A greasy strip of helix and loop, ringed by charge, is an awkward thing for an antibody to hold. A binder must cover the nonpolar side chains without stranding the acidic and basic ones around them, so a gain in greasy contact can cost a polar partner.

The target here was a ProQ/FinO domain-containing protein from Pseudomonadota, a member of a family known for binding RNA. Nothing was measured in a lab: the structures were predicted, and each effect was called from a prediction model's score for the interface.

Target: MTPFTKQARILALEALLAHFPNPFLIAMGAERVYGARLARALPQHMEKIRSELKRELRRTKNGAPQK

Starting Fv: VH: EVQLVESGGGLVQPGGSLRLSCAASGFNLGSYLMSWVRQAPGKGLEWVASIVLDLGLIDYADSVKGRFTISADTSKNTAYLQMNSLRAEDTAVYYCARANLDNIALDLWGQGTLVTVSS VL: DIQMTQSPSSLSASVGDRVTITCRASQDISEYLAWYQQKPGKAPKLLIYSASSLESGVPSRFSGSGSGTDFTLTISSLQPEDFATYYCQQNFDSHMTFGQGTKVEIK

The predicted pose of the binder on its target:
């Protein structure tokens, strides 16, 4: 990964993490609109995605290859 | 100065109804999470219901769903808990509390109002 | 709903002691955990939010740690005003749940 591509990736990952939606509010909104099953499941899926983004940011900063 | 003040508690018979009020001062309640949390005598904290008025979001604990209704009135900057079909196990001090939408932690609590459901 | 289990249910300690209270969630809640202090006859007071962030105006002897399912509240040097009941609370899911509480008493 070139230095320019690495920096652009870091900035994108930081922006996604800074604006990542709160799982509490997603659950609250989902129950009324989509029902209890989705409302209980969405926070877990969203937090998995947030965790992957954090891992990708750490790997990119350290120069580790993306898997 | 920001504060929350509950009112409307009292003694009521099983099957009865009661309406609690939570008056907010120093902030606009519509942009916060407003919650009711109750505490039975000598017991822990139990969440009851939440509203985010500006987002049109409402949620209830399973133990009160269908019996309790949370609402809010921006013109009075006040949240409400309408409690119907009251049972002895609903006896508690009822607190209202707020959270900002960033961290959802209840950073401001009222003094509580006592609801006693007894024959 | 997500169950929150605190340990111990009560403890006795002396002024100046280091006190540790633990809280365990029945599923991964990331860092979406708060700690509250409650004194007899009073409303709860927020101490820690987001597992480890100190609320404004809370003394620095209070600290929180943990992520996932296991969380800890620590009081580094217990003061007379810290005798109270402490509650953890998950706010990962909108059906908020509290631990059963830990009562801290003077020995």

Residues are numbered sequentially along each chain, not by an antibody scheme. On the target, P23, F24, L25, A27 and M28 formed the greasy strip, with E31, R32, R40, E47 and R50 around it. In the starting model, the VH leaned on F24, L25 and M28, while the VL reached from F24 across to P43, Q44 and E47.

### Trial 1: VH L55K with VL F92L/S94N

This mutant changed one residue in CDR-H2 and two in CDR-L3. VH L55 had no steady contact with the target. VL F92 lay against P23, P43, Q44 and E47, and its backbone hydrogen-bonded to that of F24. VL S94 touched F24, A27 and M28 and hydrogen-bonded to R40.

The mutant was superior by the score and became the reference. VL L92 kept P23, P43 and the backbone bond, while VL N94 kept A27 and M28 and hydrogen-bonded to E31. VH K55 still touched nothing steadily. VL D1 also gained a salt bridge with R40. A polar partner for E31 may have helped, but the three replacements cannot be separated here.

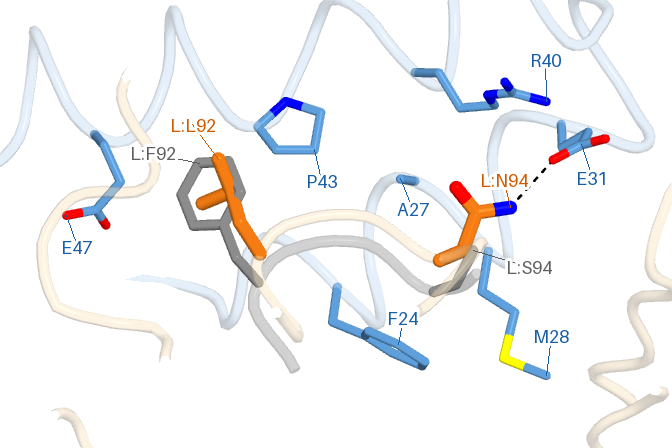
VL F92L/S94N near target residues F24, A27, M28, E31, R40, P43 and E47, with the old side chains in gray, the new ones in orange and the target's in blue. In every panel, a dashed line is a polar contact in that particular model; the text follows the consensus of the predictions, so the two can differ.

### Trial 2: VL D93F

The next replacement was also in CDR-L3. In the reference, VL D93 sat against P43 of the target; the salt bridge it had made with R40 in the starting model was no longer present.

In silico, this mutant outperformed the reference and took its place. VL F93 covered both P43 and Q44. On the VH, L57 picked up L25 and I104 picked up N22, although VL H95 lost its contacts with R40. A likely reason is that a large aromatic ring suits P43 better than a small acid does.

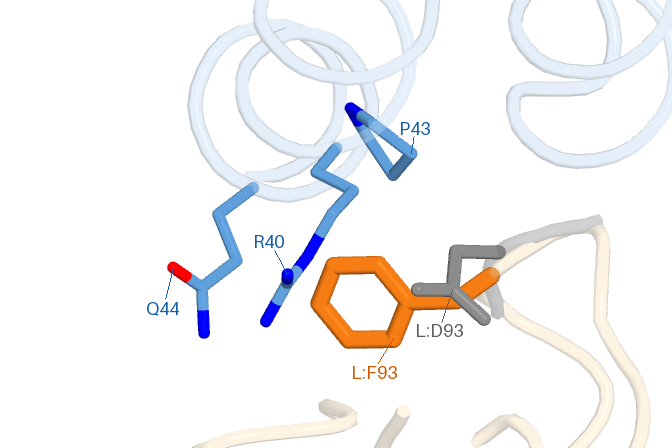
VL D93F beside target residues R40, P43 and Q44.

### Trial 3: VL N94S

Here CDR-L3 position 94 returned to the serine of the starting design. In the reference, VL N94 touched A27 and M28 and hydrogen-bonded to E31.

The mutant was inferior by the score, so the reference stood. VL S94 regained F24 and kept A27 and M28, but the bond to E31 was gone. On the VH, the backbone bond to N22 passed from D102 to L101, and I104 let go of N22. The missing partner for E31 is a plausible cause.

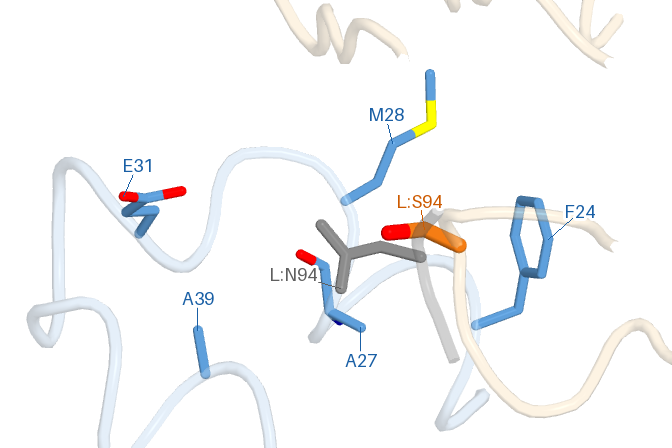
VL N94S near target residues F24, A27, M28, E31 and A39.

### Trial 4: VH I58E

Attention moved to CDR-H2, where VH I58 only grazed M28 at the edge of the interface. The replacement put an acid there, within reach of basic R32.

By the score, mutant and reference were level, and the reference was kept. VH E58 did form a salt bridge with R32, while neighboring VH L57 lost L25. The new charge pair brought no visible benefit, perhaps because this edge position contributes little.

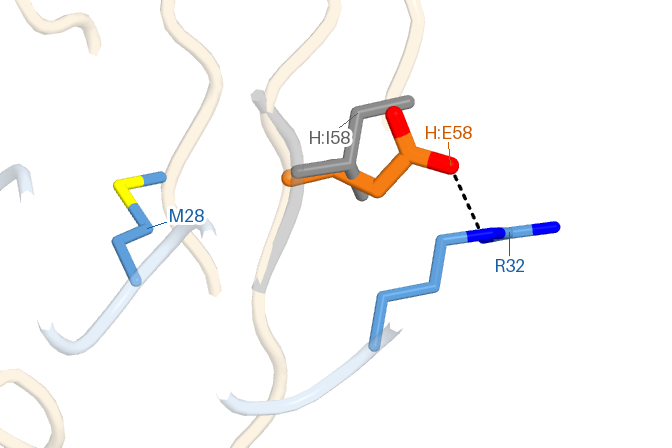
VH I58E with target residues M28 and R32.

### Trial 5: VH I58T

The same VH isoleucine, with its light touch on M28, was next exchanged for threonine, which is smaller and polar.

Again the score hardly moved, and the reference remained. VH T58 made only glancing contact with M28 and R32, and VH L57 again lost L25. With so little contact before or after, there was probably little to lose.

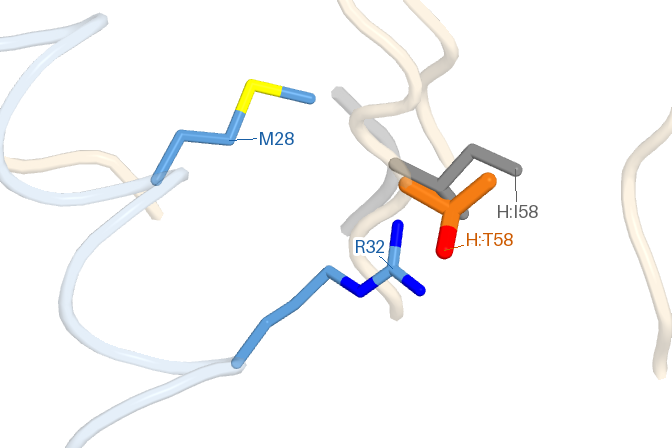
VH I58T with target residues M28 and R32.

### Trial 6: VH I58V

Valine at VH position 58 kept the greasy character of the isoleucine but trimmed its size. The old side chain, as before, merely brushed M28.

The mutant performed on par with the reference in silico and was not carried forward. VH V58 brushed M28 in the same way, and the L57 contact with L25 disappeared once more. An acid, a small polar residue and a small greasy one had all scored alike, which suggests a tolerant position.

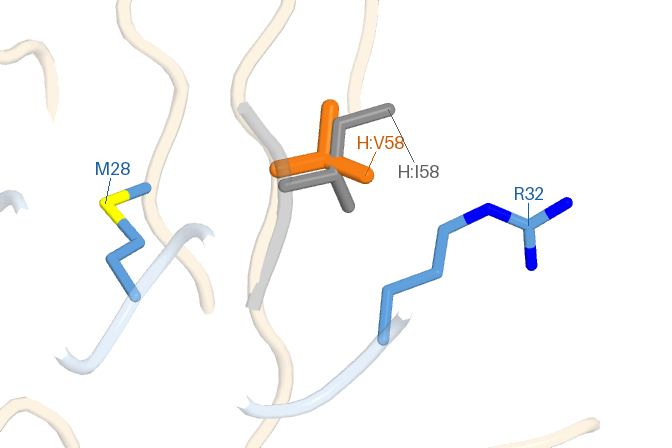
VH I58V with target residues M28 and R32.

### Trial 7: VL N94M

Back in CDR-L3, the asparagine that touched A27 and M28 and hydrogen-bonded to E31 was replaced by methionine, a longer and greasier side chain.

This mutant underperformed the reference in silico and was dropped. VL M94 touched more of the target, namely F24, A27, M28, E31 and A39, yet it could not replace the hydrogen bond to E31. VL H95 lost its own bond to E31, and the VL D28 backbone lost Q44. As with serine, the loss of polar contact with E31 probably mattered more than the added greasy contact.

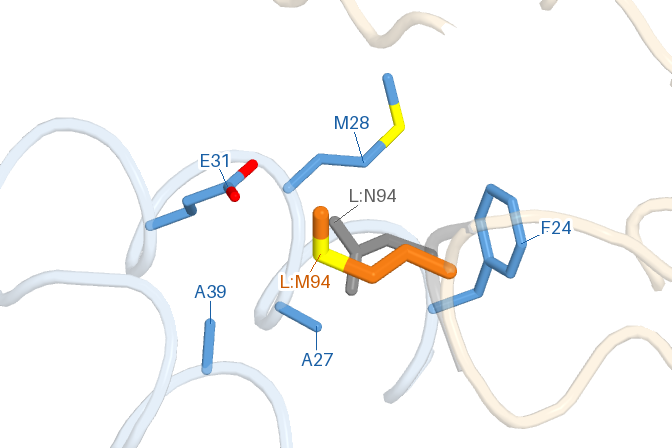
VL N94M near target residues F24, A27, M28, E31 and A39.

### Trial 8: VH L33M

VH L33, in CDR-H1, rested on F24 and M28 in the middle of the greasy strip. Its replacement was another nonpolar side chain, methionine.

The two designs were indistinguishable by the score, and the reference stayed. VH M33 covered the same F24 and M28, as might be expected when one flexible, greasy side chain stands in for another.

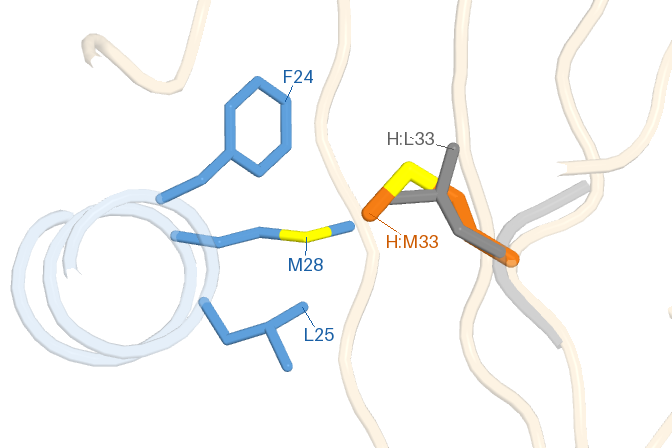
VH L33M over target residues F24, L25 and M28.

### Trial 9: VH L33R/L57F/I58L

Three VH residues changed together. L33 touched F24 and M28, L57 touched L25 and M28, and I58 only skimmed M28.

The mutant was far inferior by the score, and the reference was retained. The model no longer placed the binder with confidence, so there were no new contacts to read. Arginine brings a charge to the greasy surface of F24 and M28, which is a reasonable suspect, but the trial does not isolate it from the other two replacements.

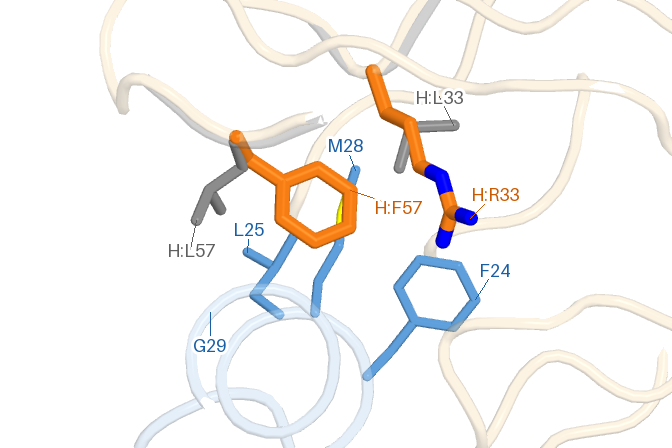
VH L33R/L57F laid onto the earlier design's pose, near target residues F24, L25, M28 and G29.

### Trial 10: VH S50E

VH S50, in CDR-H2, was a small residue lightly touching M28. Glutamate made it both larger and negatively charged.

In silico, the mutant fell far short of the reference, which remained in place. No dependable pose emerged, so its contacts cannot be described. A bulkier, charged side chain next to nonpolar M28 is the likely problem.

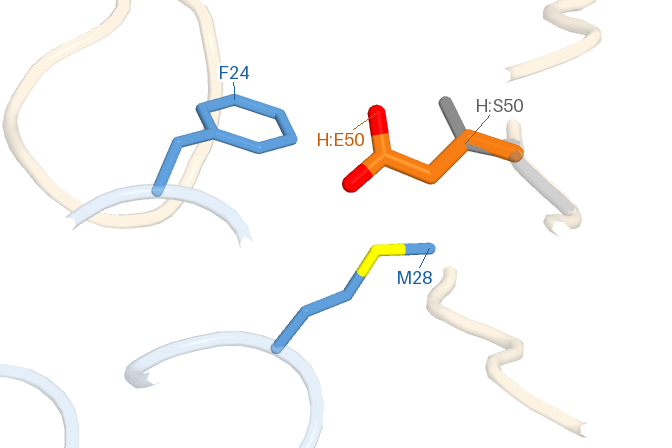
VH S50E laid onto the earlier design's pose, near target residues F24 and M28.

### Trial 11: VL Q27T

In CDR-L1, VL Q27 made only slight contact with Q44. The replacement, threonine, is shorter but still polar.

The mutant was superior by the score and became the new reference. VL T27 hydrogen-bonded to Q44, and VL F93 extended its contact to R40. It seems that a compact polar side chain was enough to satisfy Q44.

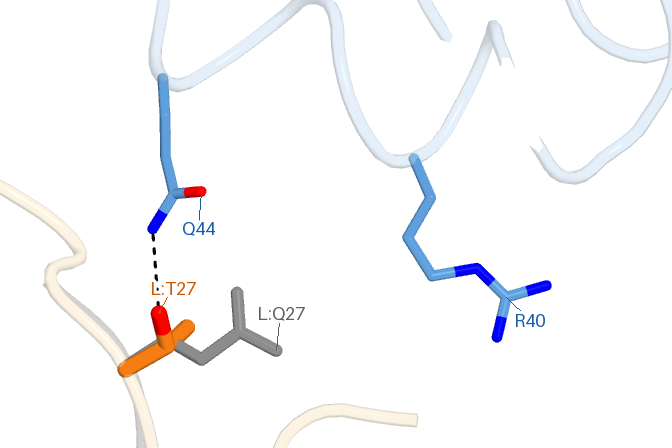
VL Q27T with target residues R40 and Q44.

### Trial 12: VH G56F

VH G56, in CDR-H2, has no side chain and came only marginally close to R32. The replacement placed a full aromatic ring there.

By the score, this mutant was far inferior, and the reference held. The predicted complex lost its confident placement, leaving no contacts to interpret. The sheer size of the ring, where there had been no side chain, may have been the trouble.

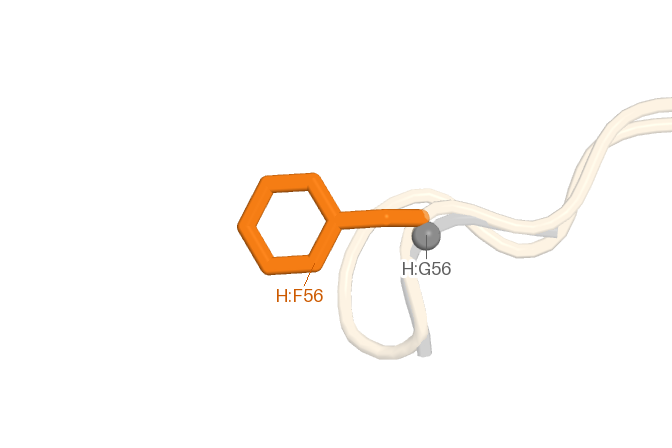
VH G56F laid onto the earlier design's pose, with no target residue close enough to be drawn.

### Trial 13: VL L92I

VL L92, in CDR-L3, lay against P23 and P43. Isoleucine has the same number of atoms and is just as greasy, but is branched differently.

The mutant was inferior by the score, and leucine stayed. VL I92 still touched both prolines and even showed a backbone hydrogen bond with F24. The contacts do not explain the drop; the change in side-chain shape is only a possibility.

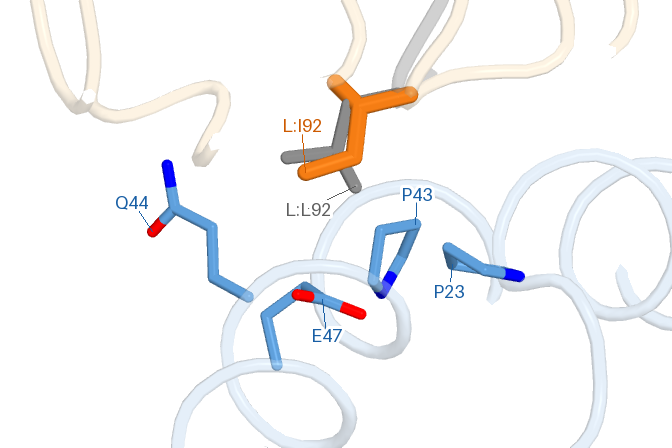
VL L92I near target residues P23, P43, Q44 and E47.

### Trial 14: VL S30G/Y32R/L92T

This mutant changed two CDR-L1 residues and one in CDR-L3. VL S30 touched and hydrogen-bonded to E47. VL Y32 did the same while also covering P23, and VL L92 lay against P23 and P43.

It underperformed the reference in silico and was set aside. VL G30 lost the target altogether. VL R32 kept P23 and gained a salt bridge with E47, but sat near R50, which has the same charge. VL T92 kept only a backbone bond with F24. The lost greasy contact and the crowded like charges could each have contributed, and the trial cannot divide the blame.

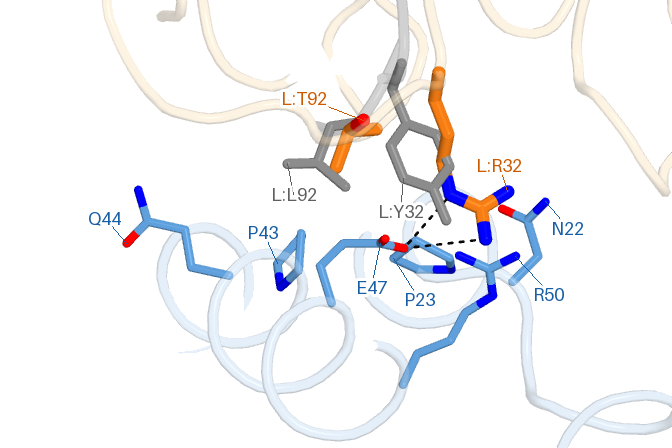
VL Y32R/L92T near target residues N22, P23, P43, Q44, E47 and R50.

### Trial 15: VL D28N

VL D28, in CDR-L1, hydrogen-bonded to Q44 through its backbone. Asparagine removed the charge while keeping nearly the same size.

The score showed no real difference, so the reference was unchanged. VL N28 made the same backbone bond to Q44, which probably explains why the side chain mattered so little.

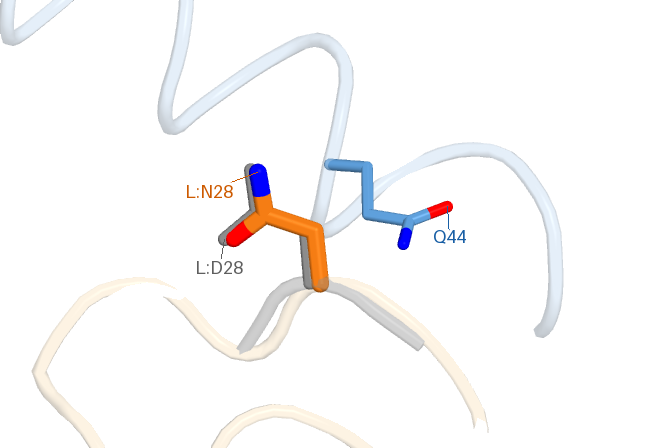
VL D28N beside target residue Q44.

### The final design

The best design overall was the mutant from trial 11. It combined VH L55K with VL Q27T/F92L/D93F/S94N and was far superior to the start by the score, though the model's confidence in its interface was only moderate.

Final Fv: VH: EVQLVESGGGLVQPGGSLRLSCAASGFNLGSYLMSWVRQAPGKGLEWVASIVLDKGLIDYADSVKGRFTISADTSKNTAYLQMNSLRAEDTAVYYCARANLDNIALDLWGQGTLVTVSS VL: DIQMTQSPSSLSASVGDRVTITCRASTDISEYLAWYQQKPGKAPKLLIYSASSLESGVPSRFSGSGSGTDFTLTISSLQPEDFATYYCQQNLFNHMTFGQGTKVEIK

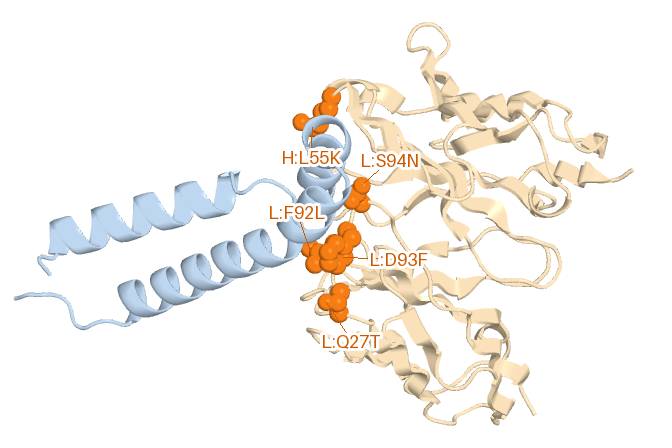
The whole final complex, with the target in pale blue, the binder in pale orange and the side chains that differ from the start as orange spheres.

### What this target wants from a binder

The predictions favor a greasy VH face against F24, L25 and M28. VH position 33 accepted leucine or methionine. Nearby, glutamate at VH 50 and phenylalanine at VH 56 are best avoided, and arginine at VH 33 is suspect, though it was tried only alongside other changes. VH 58 tolerated several side chains and offers little leverage.

On the VL, position 94 calls for a polar side chain that can reach E31: asparagine was favored over both serine and methionine. Position 93 favored an aromatic ring over an acid beside P43 and Q44, and position 27 favored a small polar residue for Q44. At position 92, leucine was favored over isoleucine for reasons the contacts do not reveal, while its advantage over phenylalanine or threonine was never isolated. VL S30 and Y32 are worth keeping for their contacts with E47, but that advice rests on a single combined mutant.

The broader lesson is to match greasy with greasy at the center, give E31 and Q44 polar partners, and not count on extra contact or a new salt bridge to improve the predicted interface on its own.